# Mutating a minibinder against a pseudouridine synthase

A proline in a loop of the target, a pseudouridine synthase from uncultured Winogradskyella sp., lay against the second helix of the starting 66-residue minibinder. All structures and effects on binding described here were computed by prediction, not measured at the bench.

Target, possibly a single domain of the enzyme: MIKSQYYKIYKPYGYLSQFINHQNKRRNKKLLSELFDLSKDVMAVGRLDEKSEGLLLLTTDGKFSNHITSSNFEKEYHVMVDGIITPEIIEELKTGVEISVEGKPYKTKACKAEILEDTSHISERFVRDERHGITTWLSITLTEGKFRQVRKMTAKVGLPTLRLVRVRIGDYKLDRMKPGEILPISY

Starting binder: DILDPITDPKDRAYARYLVDKGKEAYAAGELSDEDFEDLHDRVFAYRVRGGDDSLTFEELVAEIKQ

Folding the sequences together gives this model.
Amino acid sequence: MIKSQYYKIYKPYGYLSQFINHQNKRRNKKLLSELFDLSKDVMAVGRLDEKSEGLLLLTTDGKFSNHITSSNFEKEYHVMVDGIITPEIIEELKTGVEISVEGKPYKTKACKAEILEDTSHISERFVRDERHGITTWLSITLTEGKFRQVRKMTAKVGLPTLRLVRVRIGDYKLDRMKPGEILPISY
Amino acid sequence: DILDPITDPKDRAYARYLVDKGKEAYAAGELSDEDFEDLHDRVFAYRVRGGDDSLTFEELVAEIKQ
């Protein structure tokens, strides 16, 4: 009997949330198999976009995967945006904003959001657009996950996302992990 | 519609221009799916924020692809 395996990783910027290339495209796509030598039964739980970073869970257990992806667990993101975040903008994000999902308007649910002043836990990465100068960080916690939702929300309020780091899924936390790290977790 | 919140006619026209250029580049295989989505988000955000922050299409693509 194969024992179930459970991990958390820090998915680096630029990696797909998959271990093999399903589309037979350019070999220059970066895959999780380049970072981790795990049994071939290990798969990602949900996904992060290629240009997103942070917490991604891995498992061999389909029940765990379904539990995480089908539940309304909180997902917390730390987000660098182009521009200055004001308390008024935070309130707009918290109460919900209208975004486009699959070409249709969608009002986001109420969520938690706050200006993030301490970013010492986040690894540095070059992202600066020299023209704008100022970037700021926020924390936003969602219980829903529409396609590119955080990016669309910040864009709606005039502050495009430059970095998107998922730091928590329910009780699973990124903590102070560095890009490319992997740790076992309990289920 | 991504452009509905843009009230200034000149800003809306420029946003339309950038979106149309993005569609052409995407159809030509010059933008990935994610780059194309990022382009739309940035065009919307910068036009909502105001005119002096406008980037050219080439500047937007360069920033997105880094």

In each round, a script mutated the best binder so far, called the template, and the variant was compared with it.

## 1. E37D/L55V

Binder E37, in helix 2, rested against target R148, and the loop residue L55 grazed target H132. The variant was an essentially equal predicted binder and was not retained. D37 touched target F147 as well as R148, while V55 had no lasting partner. Shortening both side chains seemed to be tolerated.

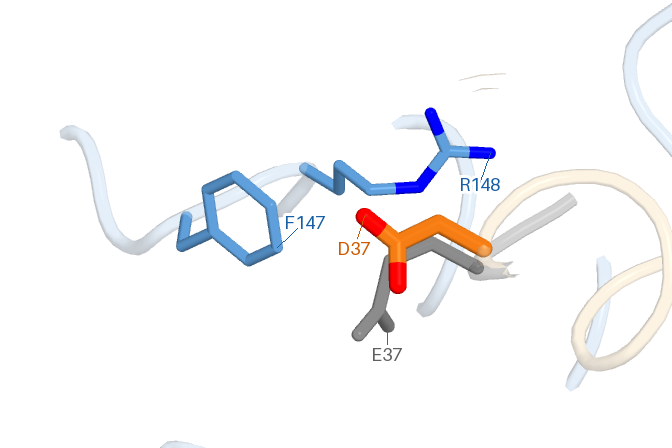
E37D beside target F147 and R148, with the old side chain in gray, the new one in orange and target residues in blue. Here and below, any dashes link polar atoms that lie close in one sampled model; a bond that most other predictions lack is treated as absent in the text.

## 2. R42T/F44D/L55W

In helix 2, R42 lay against target P160 and F44 against target A155 and K156; L55 brushed target H132. These mutations were predicted to diminish binding sharply and were dropped. The variant could not be reliably placed on the target. Putting a charge beside A155 in place of a ring may have been costly, but no mutation was isolated.

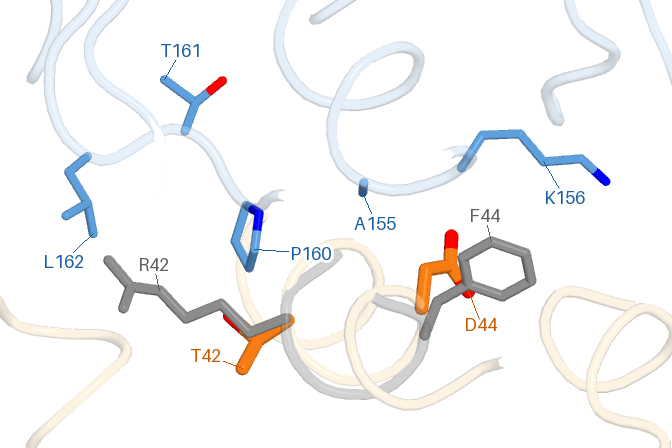
F44D and R42T laid onto the template's pose, near target A155, K156 and P160.

## 3. D20E/F44Y

D20, in helix 1, had no regular target partner, whereas F44 covered target A155 and K156. A better predicted binder resulted and became the template. Y44 kept that packing and hydrogen-bonded to K156, E20 stayed out of contact, and binder D33 gained a salt bridge with target K25. A hydroxyl-bearing ring plausibly suited lysine's nonpolar stem and charged tip, although D20E may have contributed.

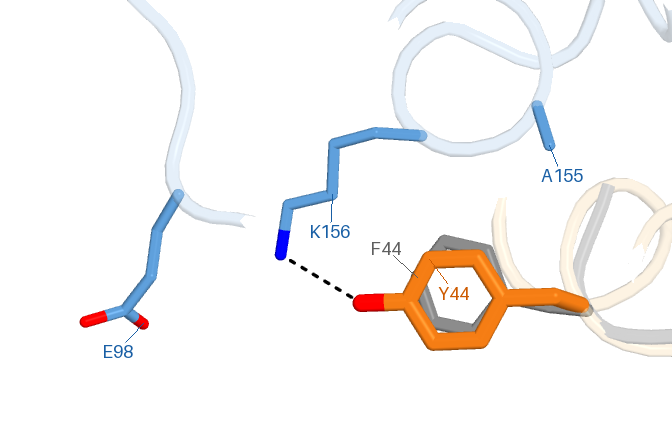
F44Y with target E98, A155 and K156.

## 4. L31M

L31, in a binder loop, made no consistent contact with the target. Methionine there was predicted to boost binding and was carried forward. M31 found no partner either, so the contacts did not explain the gain.

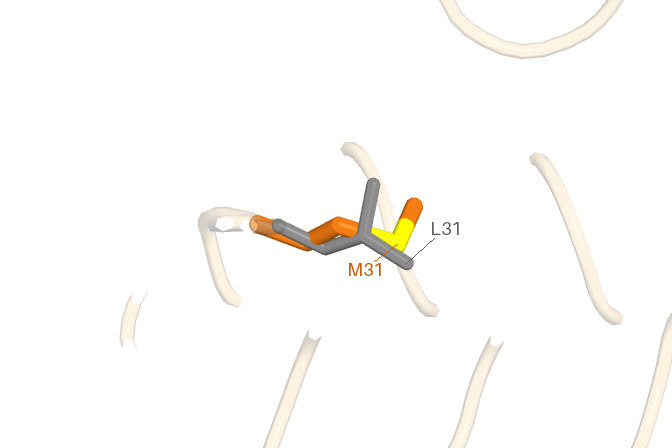
L31M, with no target residue close enough to draw.

## 5. E37H

E37 leaned on target R148 from helix 2. The histidine variant was a better predicted binder and replaced the template. H37 met both target F147 and R148. Since D37 had reached the same residues without evident benefit, the advantage may have come from the flat ring, which suits phenyl and guanidinium neighbors.

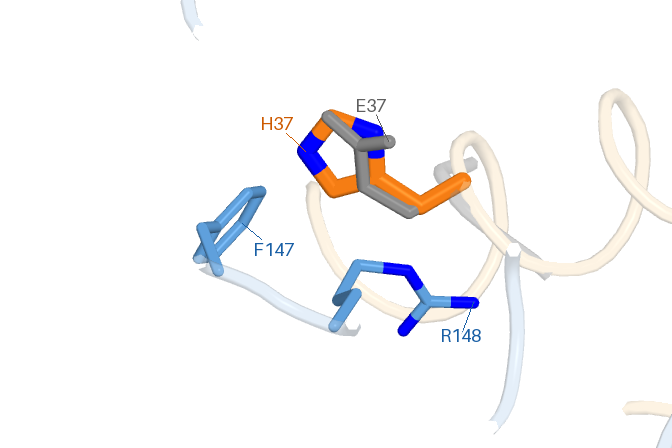
E37H beside target F147 and R148.

## 6. R42F

R42 lay on target P160, with its positive charge close to that of target R128. Phenylalanine was predicted to diminish binding greatly, and the template stood. No dependable arrangement of the complex emerged. Removing a repulsion and offering proline a ring looked chemically reasonable, so the loss in this background had no clear explanation.

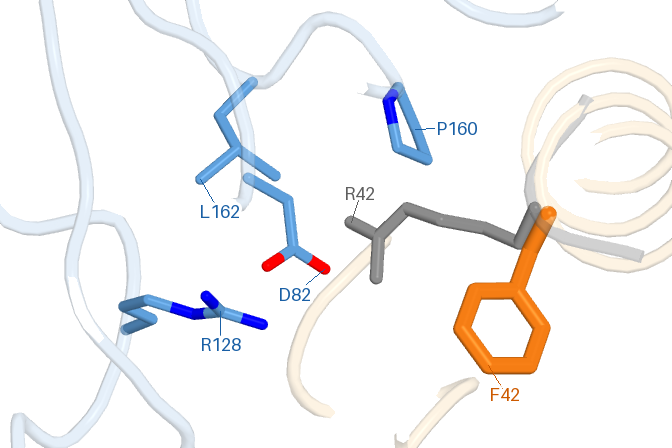
R42F laid onto the template's pose, among target D82, R128, P160 and L162.

## 7. E34D/E63G

E34, in helix 2, sat near the like charge of target D49, while E63, in helix 3, packed and formed a salt bridge with target R128. This much poorer predicted binder was discarded. D34 touched target K51 and paired with R148 but lay near the acidic E50. G63 only skimmed target V127, and binder Q66 lost a backbone hydrogen bond to target Y13. Losing the R128 pairing, or loosening helix 3 with glycine, may have outweighed the new salt bridge.

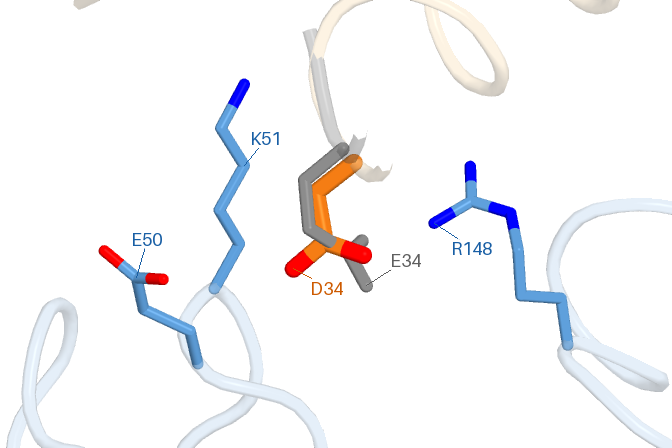
E34D with target E50, K51 and R148.

## 8. V19I

V19, in helix 1, had no persistent contact with the target. Isoleucine made a far poorer predicted binder and was rejected. The model could not settle on a placement for it. Target contacts gave no explanation, though the extra carbon might have crowded the binder's own fold.

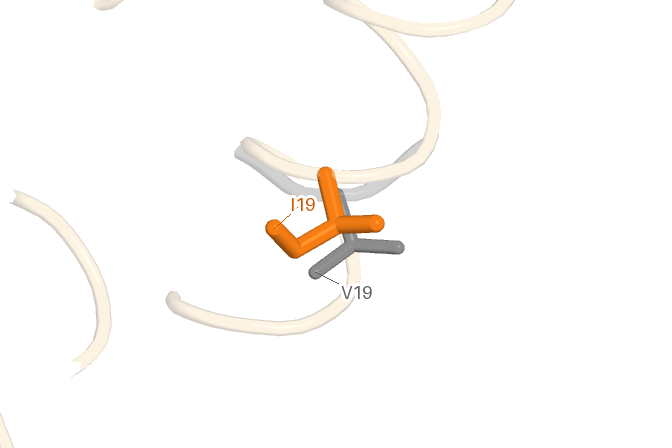
V19I laid onto the template's pose, with no target residue close enough to draw.

## 9. R42H

R42 still bordered target P160, near the like charge of target R128. The mutation was predicted to diminish binding and was not kept. H42 preserved the proline contact without the repulsion. As in round 6, relieving that repulsion was apparently insufficient in this template.

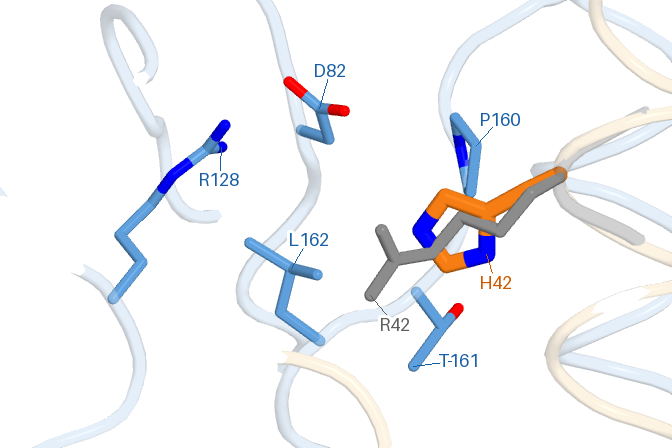
R42H among target D82, R128, P160 and L162.

## 10. I64N

I64, in helix 3, made a backbone hydrogen bond to target K51. Asparagine was predicted to boost binding, giving a new template. N64 held no regular contact, and the binder shifted on the target. Binder D11 gained a salt bridge with target R131, and binder Y14 settled against target E130 and R131. Binder D41 and L55 left target A155 and H132, respectively, and R42 was no longer close to target R128. The benefit probably came from this repositioning.

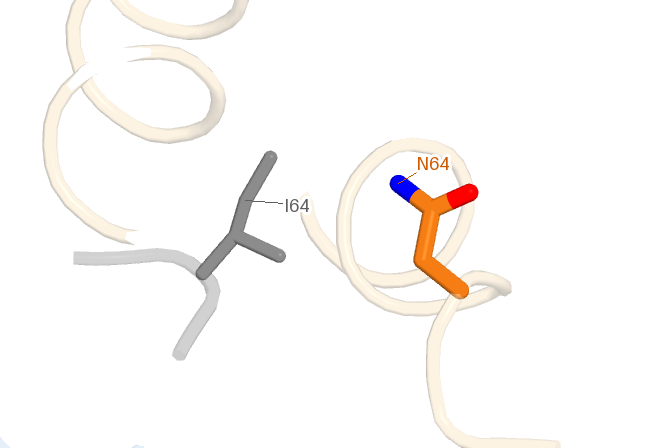
I64N with the old binder laid onto the new pose and no target residue close enough to draw.

## 11. Y17F/D41S/Y44F

Y17, in helix 1, touched and hydrogen-bonded to target E130. In helix 2, D41 formed a salt bridge with target R148, and Y44 lay over target A155 and K156. The combination was a much poorer predicted binder and was set aside. Both phenylalanines kept their packing, but the E130 hydrogen bond vanished and S41 merely grazed A155. New contacts elsewhere, including a salt bridge from binder D38 to target R151, did not compensate. The lost R148 pairing was a plausible cause, though the missing hydroxyls could also have mattered.

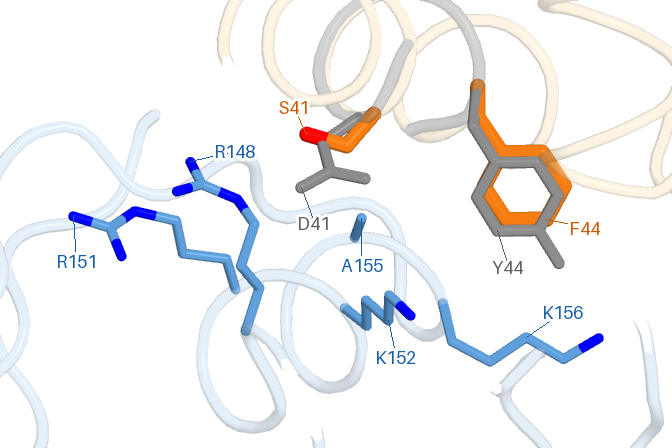
Y44F and D41S near target R148, R151, A155 and K156.

## 12. D38A

D38, in helix 2, formed salt bridges with target K51 and R148. Predicted binding diminished steeply with alanine, so aspartate stayed. The variant had no trustworthy docked position. A carboxylate between these basic residues likely anchored the helix in a way that a methyl group could not.

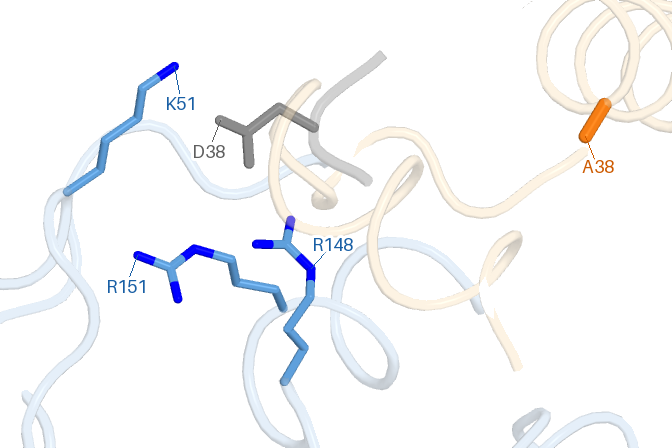
D38A laid onto the template's pose, near target K51, R148 and R151.

## 13. A45G/R49S

A45, in helix 2, nestled against target A155, G158 and P160. R49, a turn later, formed a salt bridge with target D82 and hydrogen-bonded to the backbone of D82 and G158, though it lay near the like-charged target R131. The pair was predicted to diminish binding severely and was abandoned. The binder's location became uncertain. Glycine probably left a gap and serine was likely too short to replace arginine, but their effects were not separated.

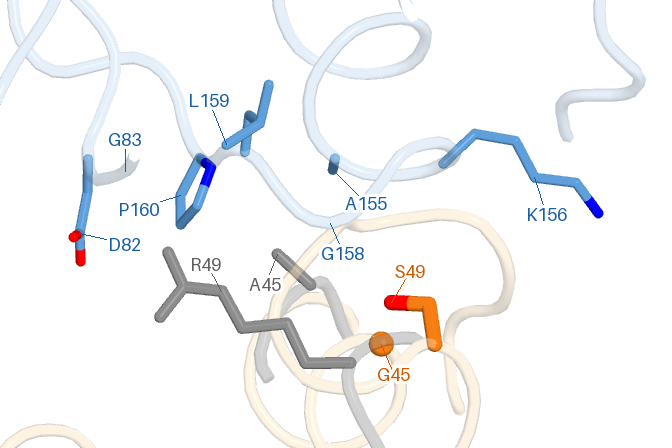
R49S and A45G laid onto the template's pose, near target D82, A155, G158 and P160.

## 14. D1S/D8N/R42F

Of the loop residues, D1 had no target partner and D8 lightly touched target R131. R42 now paired with target D129 while resting on P160. The variant was a better predicted binder and was adopted. S1 and N8 made no stable contacts, but F42 fitted against target D82, P160 and L162, and binder Y46 gained packing with D82 and P160. The binder's D11 salt bridge and Y17 hydrogen bond were lost. Because R42F alone had fared badly in round 6, the ring's fit on this largely nonpolar patch may have depended on the shifted pose or the accompanying mutations.

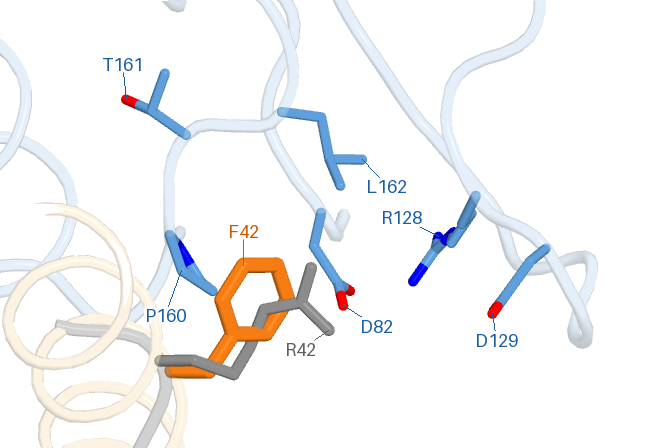
R42F with target D82, D129, P160 and L162.

## 15. V48G

V48, in helix 2, sat against target G158. Glycine gave a far poorer predicted binder and was not carried forward. G48 lost the contact, and binder R49 lost its salt bridge and backbone hydrogen bond with target D82. Valine probably both covered the target's glycine and steadied the helix for its neighbor.

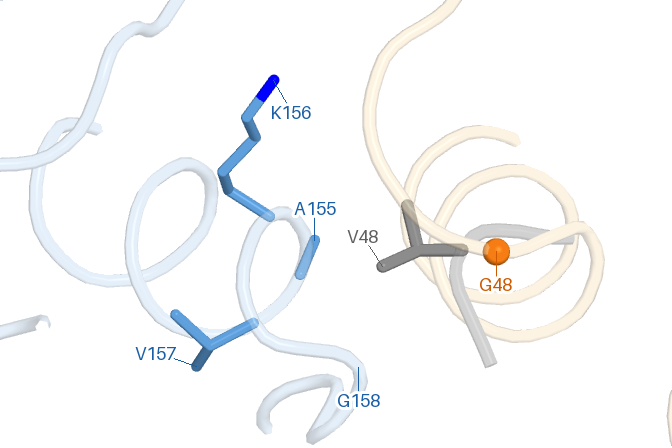
V48G beside target A155, K156, V157 and G158.

## 16. Y17F

Y17, in helix 1, no longer had a consistent target partner. Removing its hydroxyl was predicted to diminish binding, and tyrosine was retained. F17 also made no contact, while binder E34 moved against target D49 and away from E50. These changes did not explain the loss.

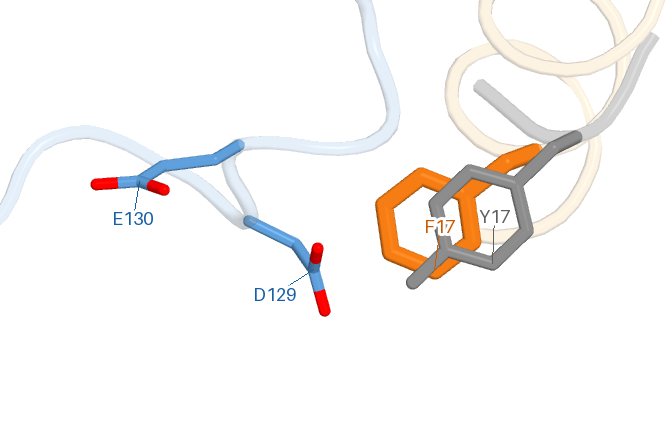
Y17F near target D129 and E130.

## The final design and what the target favors

The best design came from round 14 and carried D1S/D8N/D20E/L31M/E37H/R42F/F44Y/I64N. It was a far better predicted binder than the start, with a confidently modelled interface.

Final binder: SILDPITNPKDRAYARYLVEKGKEAYAAGEMSDEDFHDLHDFVYAYRVRGGDDSLTFEELVAENKQ

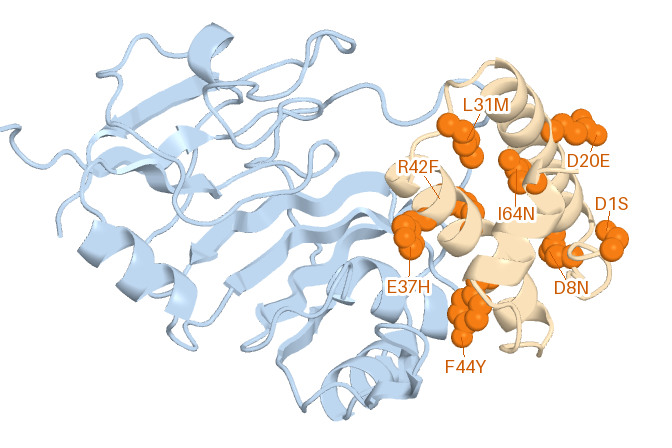
The final complex, with the target in pale blue, the binder in pale orange and side chains that differ from the start as orange spheres.

The predictions favored an interface carried by binder helix 2. At one end, acidic D35, D38 and D41 met the target's basic K51 and R148, with D38 the best supported, and a histidine ring at position 37 suited target F147 and R148.

Farther along, the target's surface from A155 to L162 favored close packing: aromatic Y44 and Y46, small A45 and nonpolar V48. Phenylalanine at position 42 was favored only in the later background. Binder R49 supplied a long, basic side chain for target D82 and the nearby backbone, and binder D53 paired with target K156.

The predictions argued against removing the charge of D38 or placing glycine at position 48 and, less certainly, against trimming D41, A45, R49 or E63. Binder positions without steady target contacts also mattered: the predictions preferred Y17, V19, M31 and N64, so even conservative mutations away from the interface called for checking.